Mutating a minibinder against a Bacillus DinB-like protein

The target is a DinB-like domain-containing protein from an unclassified Bacillus.

Target sequence: MERNEIADHYTKYSEWLQSLKEMDETEWITPVSEGKWPPAAIISHIYFWDTFSLHERFPFIAKNAKLSPYPDFQEFNKEAEKFAASGISKEELLNKLLEIREEMKEFVNRQSDDMLDAPFYIGEHSLTLREYLADFTSHDLHHQEQIINCCR

Starting binder sequence: MADELLELFEDPYEAIRFFIEALEEVEEEMYGASEFLKSFIKKFREVLAADEDSESEIRRQFQDILREFEREFNDSVLEALLERKRR

Modelled complex:
Amino acid sequence: MERNEIADHYTKYSEWLQSLKEMDETEWITPVSEGKWPPAAIISHIYFWDTFSLHERFPFIAKNAKLSPYPDFQEFNKEAEKFAASGISKEELLNKLLEIREEMKEFVNRQSDDMLDAPFYIGEHSLTLREYLADFTSHDLHHQEQIINCCR
Amino acid sequence: MADELLELFEDPYEAIRFFIEALEEVEEEMYGASEFLKSFIKKFREVLAADEDSESEIRRQFQDILREFEREFNDSVLEALLERKRR
């Protein structure tokens, strides 16, 4: 994934997130399909994983660095669901995600191409920041599709 | 926990297919792990595609991949998969 494609994704995704401020409040809290999260929980889920990346991944990425293991994903996602149901407004949650996405975009823009492609480790698995961000982009688009398809 | 998951199935191919499907669901629930999970899904698919006649060898290959998975992820992923099978 090229640097300009990463930047384009963040720009387009933030524009889409802004558009969700106009989403009906009933749709915001209604599961996108049976047994799945509502948009509120999906956005909170993205926010929680972004926060994890900014605090537990990005500051520690360096050539051959060994980063912390993934969190207990069921517990982590459960906390994200609780946050979405905490009484936080749609606009406030979206603003929190928009702010953290800007921080992620700025971080990526500061990285050299060498740092984008420097290998690091989570457990025994080697990956690069470029691959990590490609993974994020794929998940972002999947969640966007979930929300768009449920709320046309 | 890997050995416990394998014991829940009579057919090692059923176990492998279950694990592939469950990992595809986990992939939707975790950011930043997709390349990890896809690499393991590929390994499991390679076992399914192998022309191997021995169930004991298929079980051994599955166990080896699951043990590798346990070293790279915490127990919560395998625990979630076990809960799905027990239901």

All structures and binding effects described here are computed predictions, and none is an experimental measurement.

1. The first mutant combines E35P and E72I. Binder E35 grazes target H125, while binder E72 lies against the similarly charged target E124. How would the pair change the interaction? Result: It is predicted to strengthen it, and this mutant becomes the working design. P35 rests on target L127 and D135. I72 contacts target Y70, I122 and H125, and its backbone hydrogen-bonds to that of Y70. Replacing charge repulsion with nonpolar contact probably helps, though neither mutation can be credited alone.

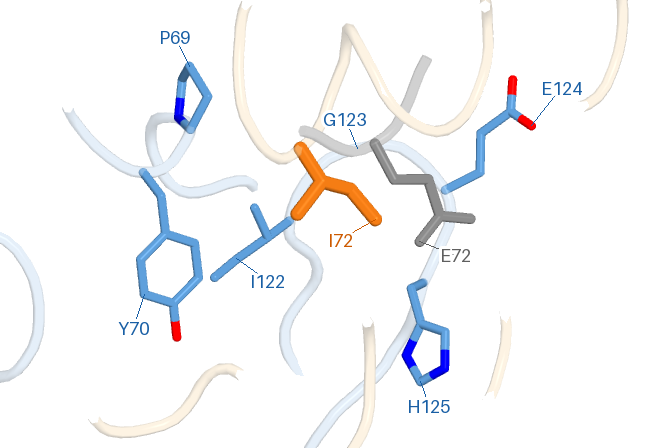
E72I near target Y70, I122, E124 and H125, with the old side chain gray, the new one orange and target residues blue. Only one of the repeated predictions is pictured each time, with dashes for its possible hydrogen bonds; the discussion ignores those that don't recur across predictions.

2. Binder Y31, in a loop, sits among target I46, W49, F136, H139 and H143 and hydrogen-bonds to D140. Binder F36, in helix 3, meets target Y70, I122, H125 and L127. Does a mutant with Y31N and F36E gain or lose affinity? Result: It loses a great deal of predicted affinity and is dropped. No reliable bound structure emerges, but small or charged replacements are plausibly poor substitutes for two aromatic rings.

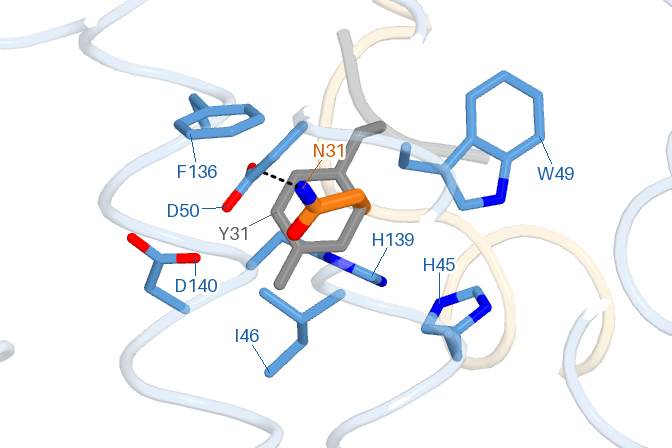
Y31N with target I46, W49, F136, H139 and D140.

3. Binder A33 touches target Y70 and makes backbone hydrogen bonds to Y70 and D135, while binder R71 forms a salt bridge with target E124. What do A33F and R71S do to binding? Result: They greatly weaken modelled binding, so the working design stays. The complex cannot be placed with confidence. A phenyl ring may be too bulky at position 33, and serine cannot form the salt bridge, so either could be responsible.

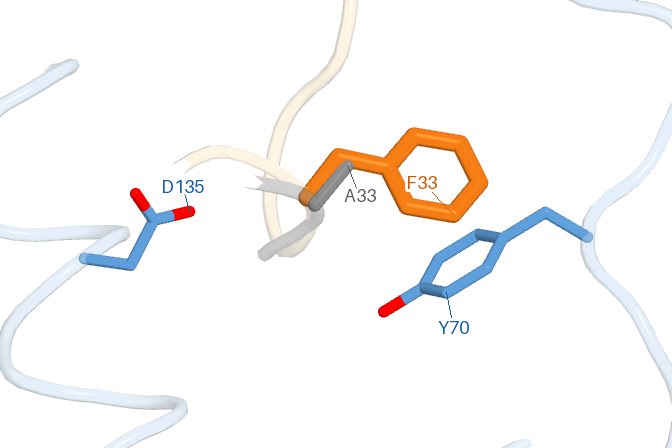
A33F with target Y70 and D135.

4. F36A trims to a methyl group the binder side chain that lies against target Y70, I122, H125 and L127. What is the expected outcome relative to the working design? Result: Binding is likely to be severely impaired, and F36 stays. The mutant has no dependable pose, but this single change suggests that the ring's nonpolar contact is a major support of the interface.

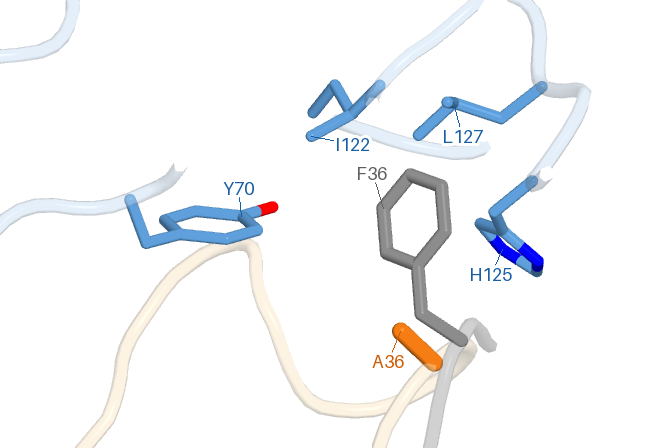
F36A with target Y70, I122, H125 and L127.

5. In binder helix 4, R71 pairs with target E124, and I72 contacts target Y70, I122 and H125. Do R71Q and I72Y together improve, impair or maintain binding? Result: They are predicted to impair it and are set aside. The bound arrangement is uncertain. The cost could come from losing the charge pair, from fitting a larger ring into isoleucine's place, or from both.

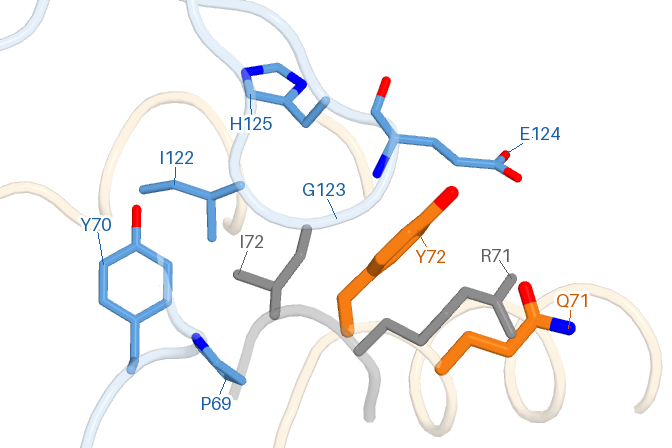
R71Q and I72Y with target Y70, I122, E124 and H125.

6. Binder E29, at the end of helix 2, leans on target F73 and makes a backbone hydrogen bond to N77. Binder F40, in helix 3, has no lasting target contact. What is the consequence of E29S with F40S? Result: Predicted binding is enhanced, and both join the working design. S29 keeps the old contacts and adds a backbone hydrogen bond to target W49, while S40 stays off the interface. Binder M30 regains contact with target Y70, and nearby hydrogen bonds rearrange. The loop may settle better, although the two mutations' shares are unknown.

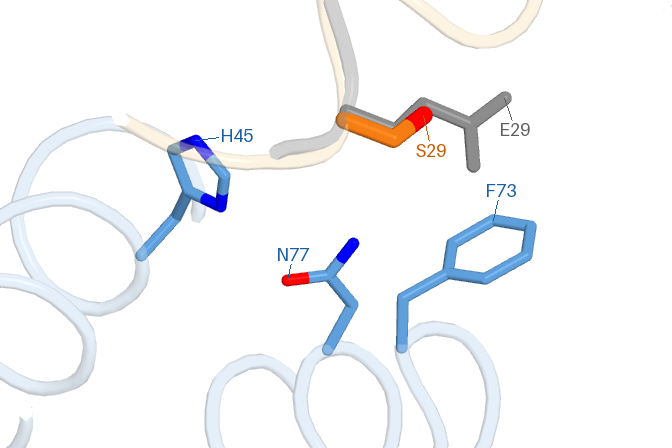
E29S with target H45, F73 and N77.

7. Binder A33, at the start of helix 3, now touches target Y70 and bonds to it through the backbone. How would A33V change the interaction? Result: It would be expected to strengthen it, and V33 is carried forward. Valine still rests on target Y70, but its backbone hydrogen bond goes to D135, which also gains a bond from binder S34. A modest increase in bulk seems to seat this helix end well, whereas the phenylalanine of mutant 3 may be too large.

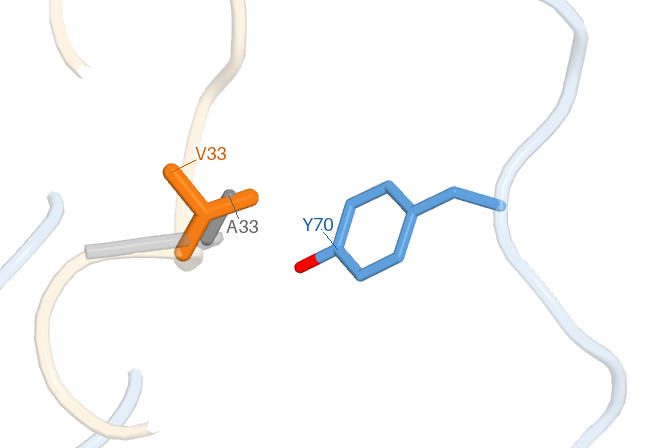
A33V with target Y70.

8. With S29, V33 and S40 in place, binder F36 still contacts target Y70, I122, H125 and L127. Does the F36A mutant gain or lose affinity in this setting? Result: Computed affinity falls steeply, and the working design is unchanged. Of those target residues, A36 reaches only H125, to which it also makes a backbone hydrogen bond. That bond apparently cannot replace the surface covered by the ring.

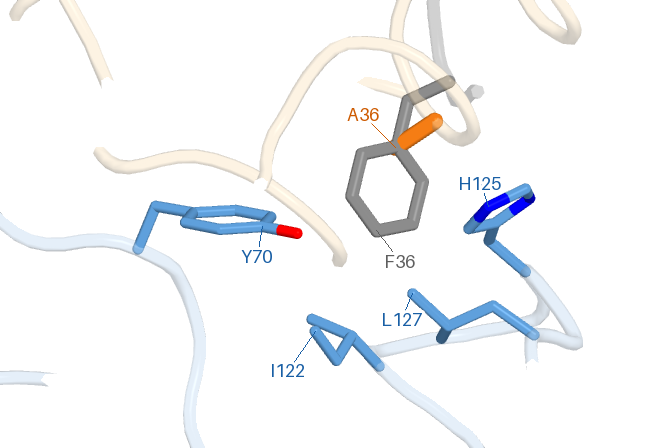
F36A beside target Y70, I122, H125 and L127.

9. Binder E27, in helix 2, sits close to the negatively charged target D135, while binder L81, in helix 5, makes no consistent target contact. What do E27Q and L81V do to binding? Result: They strengthen predicted binding and both enter the working design. Q27 only brushes target H139, and V81 remains away from the target. Relief of charge repulsion is a reasonable explanation, though an indirect effect of V81 cannot be excluded.

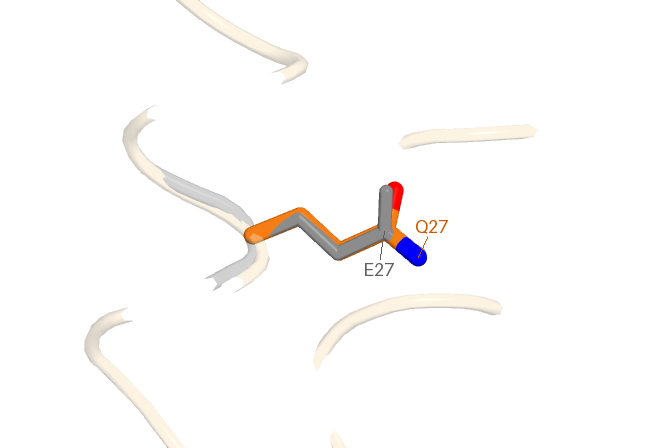
E27Q, with no target residue near enough to be drawn.

10. Binder E28 lies against target H142 and makes a backbone hydrogen bond to H139, and binder F36 covers target Y70, I122, H125 and L127. What outcome is expected from E28D with F36A? Result: Binding is likely to be much poorer than in the working design, and neither is kept. D28 retains the H142 contact but loses the hydrogen bond, and A36 reaches only H125. Given its behaviour alone, F36A is probably enough to explain the loss.

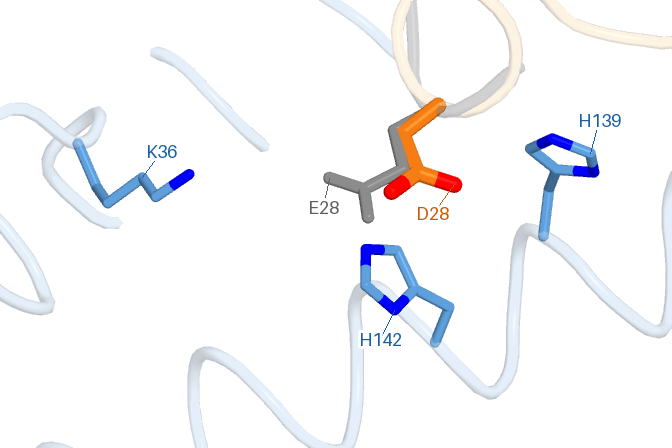
E28D with target K36, H139 and H142.

11. The working design now includes Q27 and V81, and its F36 ring has the same target partners, Y70, I122, H125 and L127. Does F36A alone improve, impair or maintain binding? Result: It is predicted to impair it severely and is discarded. A36 again holds only target H125, and binder Y31 loses its backbone hydrogen bond to target Y70. Removing the ring may therefore disturb the neighbouring loop too.

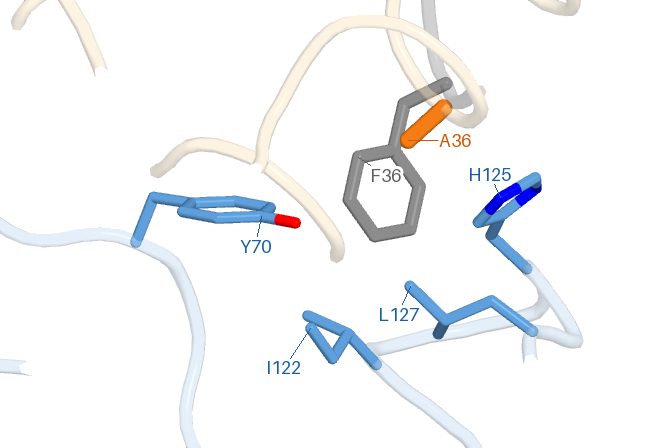
F36A near target Y70, I122, H125 and L127.

12. In binder helix 2, A22 has no regular target contact, while E28 touches target H142 and bonds through its backbone to H139. What is the consequence of A22E with E28D? Result: Modelled binding is essentially unaltered, so the working design stands. E22 stays off the interface, and D28 keeps both contacts while adding a hydrogen bond to target H142. The shorter acid seems tolerated, which again points to F36A as the problem in mutant 10.

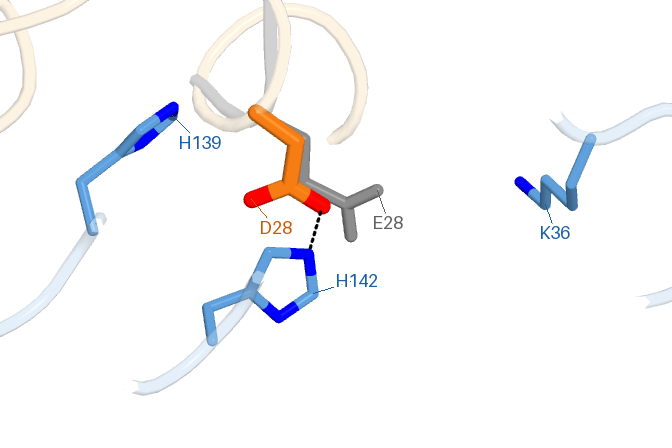
E28D beside target K36, H139 and H142.

13. Binder N74, in the loop between helices 4 and 5, rests on target P69. How would N74I change the interaction? Result: It is predicted to weaken it sharply, and N74 is retained. I74 still touches target P69, and although binder Y31 loses its backbone bond to target Y70, the contacts do not readily explain so large a drop. Asparagine often supports turns and helix starts, a role that isoleucine may fill poorly.

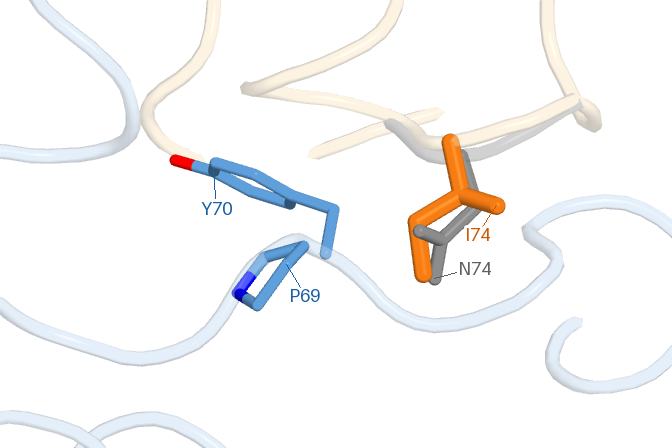
N74I with target P69 and Y70.

14. In binder helix 3, S34 makes only glancing contact with target D135, while F36 lies across target Y70, I122, H125 and L127. Does a mutant with S34G and F36A gain or lose affinity? Result: It loses predicted affinity heavily and is not adopted. G34 makes a backbone hydrogen bond to target D135, but A36 is again confined to H125. Whatever glycine contributes, it does not appear to offset the missing ring.

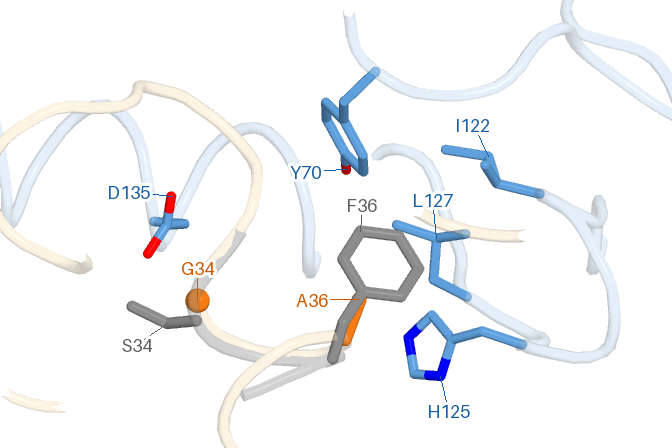
S34G and F36A with target Y70, I122, H125, L127 and D135.

15. Binder F36 contacts target Y70, I122, H125 and L127, and binder A80, in helix 5, touches target F73. What do F36L and A80G do to binding? Result: They greatly weaken computed binding, and both are left behind. L36 reaches all of the ring's partners, while G80 leaves target F73 and just skims Q74. Leucine may fill the site less well than a flat ring, or glycine may loosen its helix. This pair cannot distinguish the two.

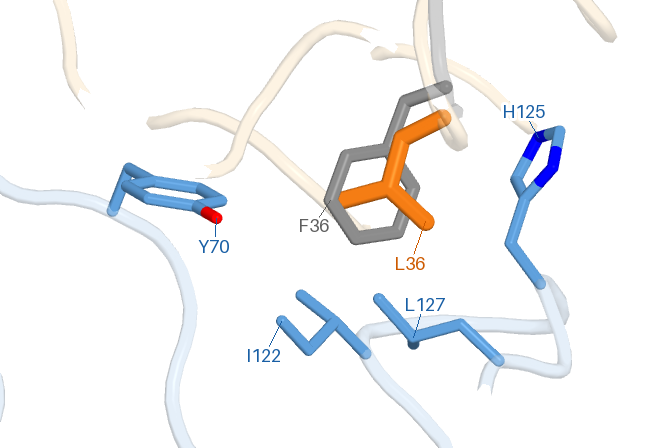
F36L with target Y70, I122, H125 and L127.

16. Binder Y31 nestles among target I46, W49, F136, H139 and H143 and hydrogen-bonds to D140, while binder A80 meets target F73. What outcome is expected from Y31L with A80D? Result: Binding is likely to be strongly impaired, so the working design remains. L31 keeps target W49, F136 and H139 but loses I46, D140 and H143. D80 keeps target F73 and adds a hydrogen bond to Q74. Losing tyrosine's reach and hydroxyl is the likelier cause, although it is not tested separately.

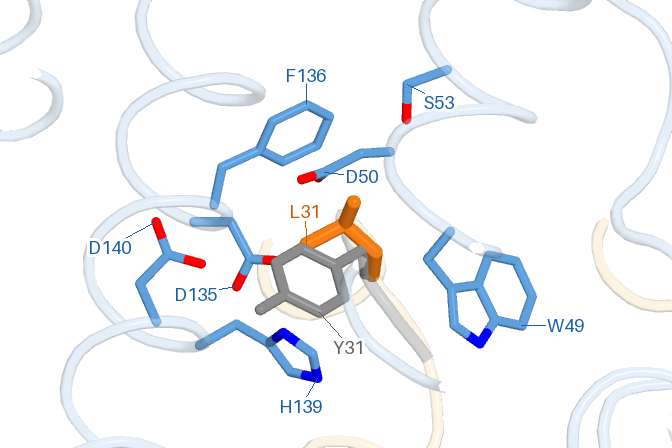
Y31L with target W49, F136, H139 and D140.

17. Binder Y31 occupies the largely aromatic pocket around target W49, F136 and D140, and binder I72 lies against target Y70 and I122. Do Y31R and I72F improve, impair or maintain binding? Result: They are expected to impair it greatly and are not kept. No trustworthy pose is available to interpret. Arginine could in principle pair with target D140, but its flexible, charged chain may suit the pocket poorly, and a ring at binder position 72 may crowd its site.

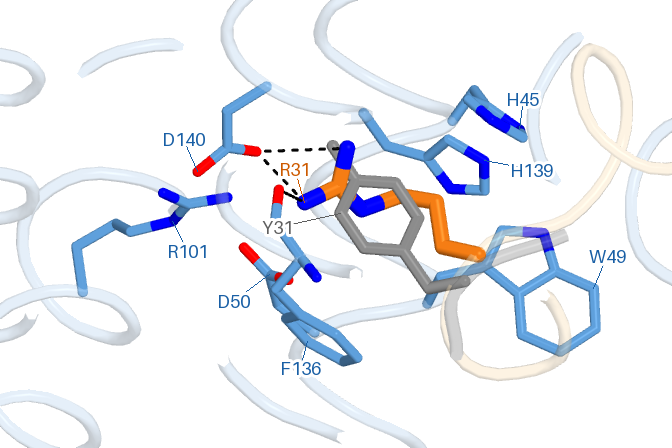
Y31R with target H45, W49, R101, F136, H139 and D140.

The best design overall is mutant 9, which carries E27Q, E29S, A33V, E35P, F40S, E72I and L81V. It is predicted to bind far better than the starting binder, and its interface is modelled with confidence.

Final binder sequence: MADELLELFEDPYEAIRFFIEALEEVQESMYGVSPFLKSSIKKFREVLAADEDSESEIRRQFQDILREFERIFNDSVLEAVLERKRR

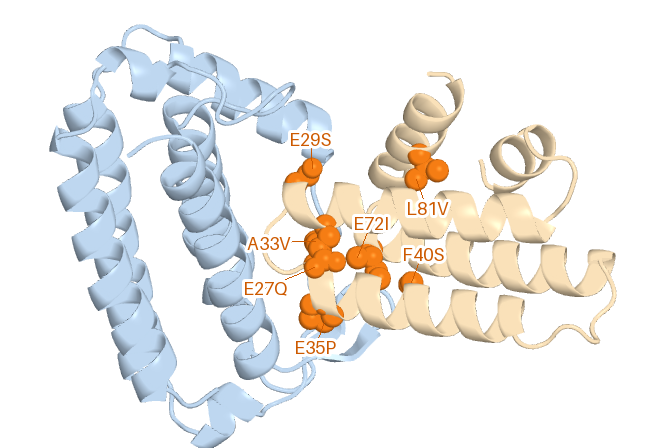
The whole final complex, with the target pale blue, the binder pale orange and side chains that differ from the start shown as orange spheres.

For this target, the predictions favor a binder built around two aromatic residues. Tyrosine at position 31 fills the pocket lined by target I46, W49, F136, H139 and H143 and hydrogen-bonds to D140. Phenylalanine at 36 covers target Y70, I122, H125 and L127. The evidence is firmest for F36, since Y31 is only ever changed alongside another residue.

Around these, the predictions favor compact nonpolar side chains on the binder: valine at 33 and, as a pair, proline at 35 and isoleucine at 72. Asparagine is preferred to isoleucine at 74, and either acid seems acceptable at 28. Neutral glutamine at 27 and serine at 29 also belong to improved designs, each introduced with a mutation outside the interface.

The predictions argue against acidic side chains near target E124 and D135, and against shrinking either aromatic residue or giving it a charge. With less certainty, because these changes come only in pairs, they also disfavor rings at binder positions 33 and 72, the loss of binder R71 beside target E124, and glycine or aspartate at binder position 80.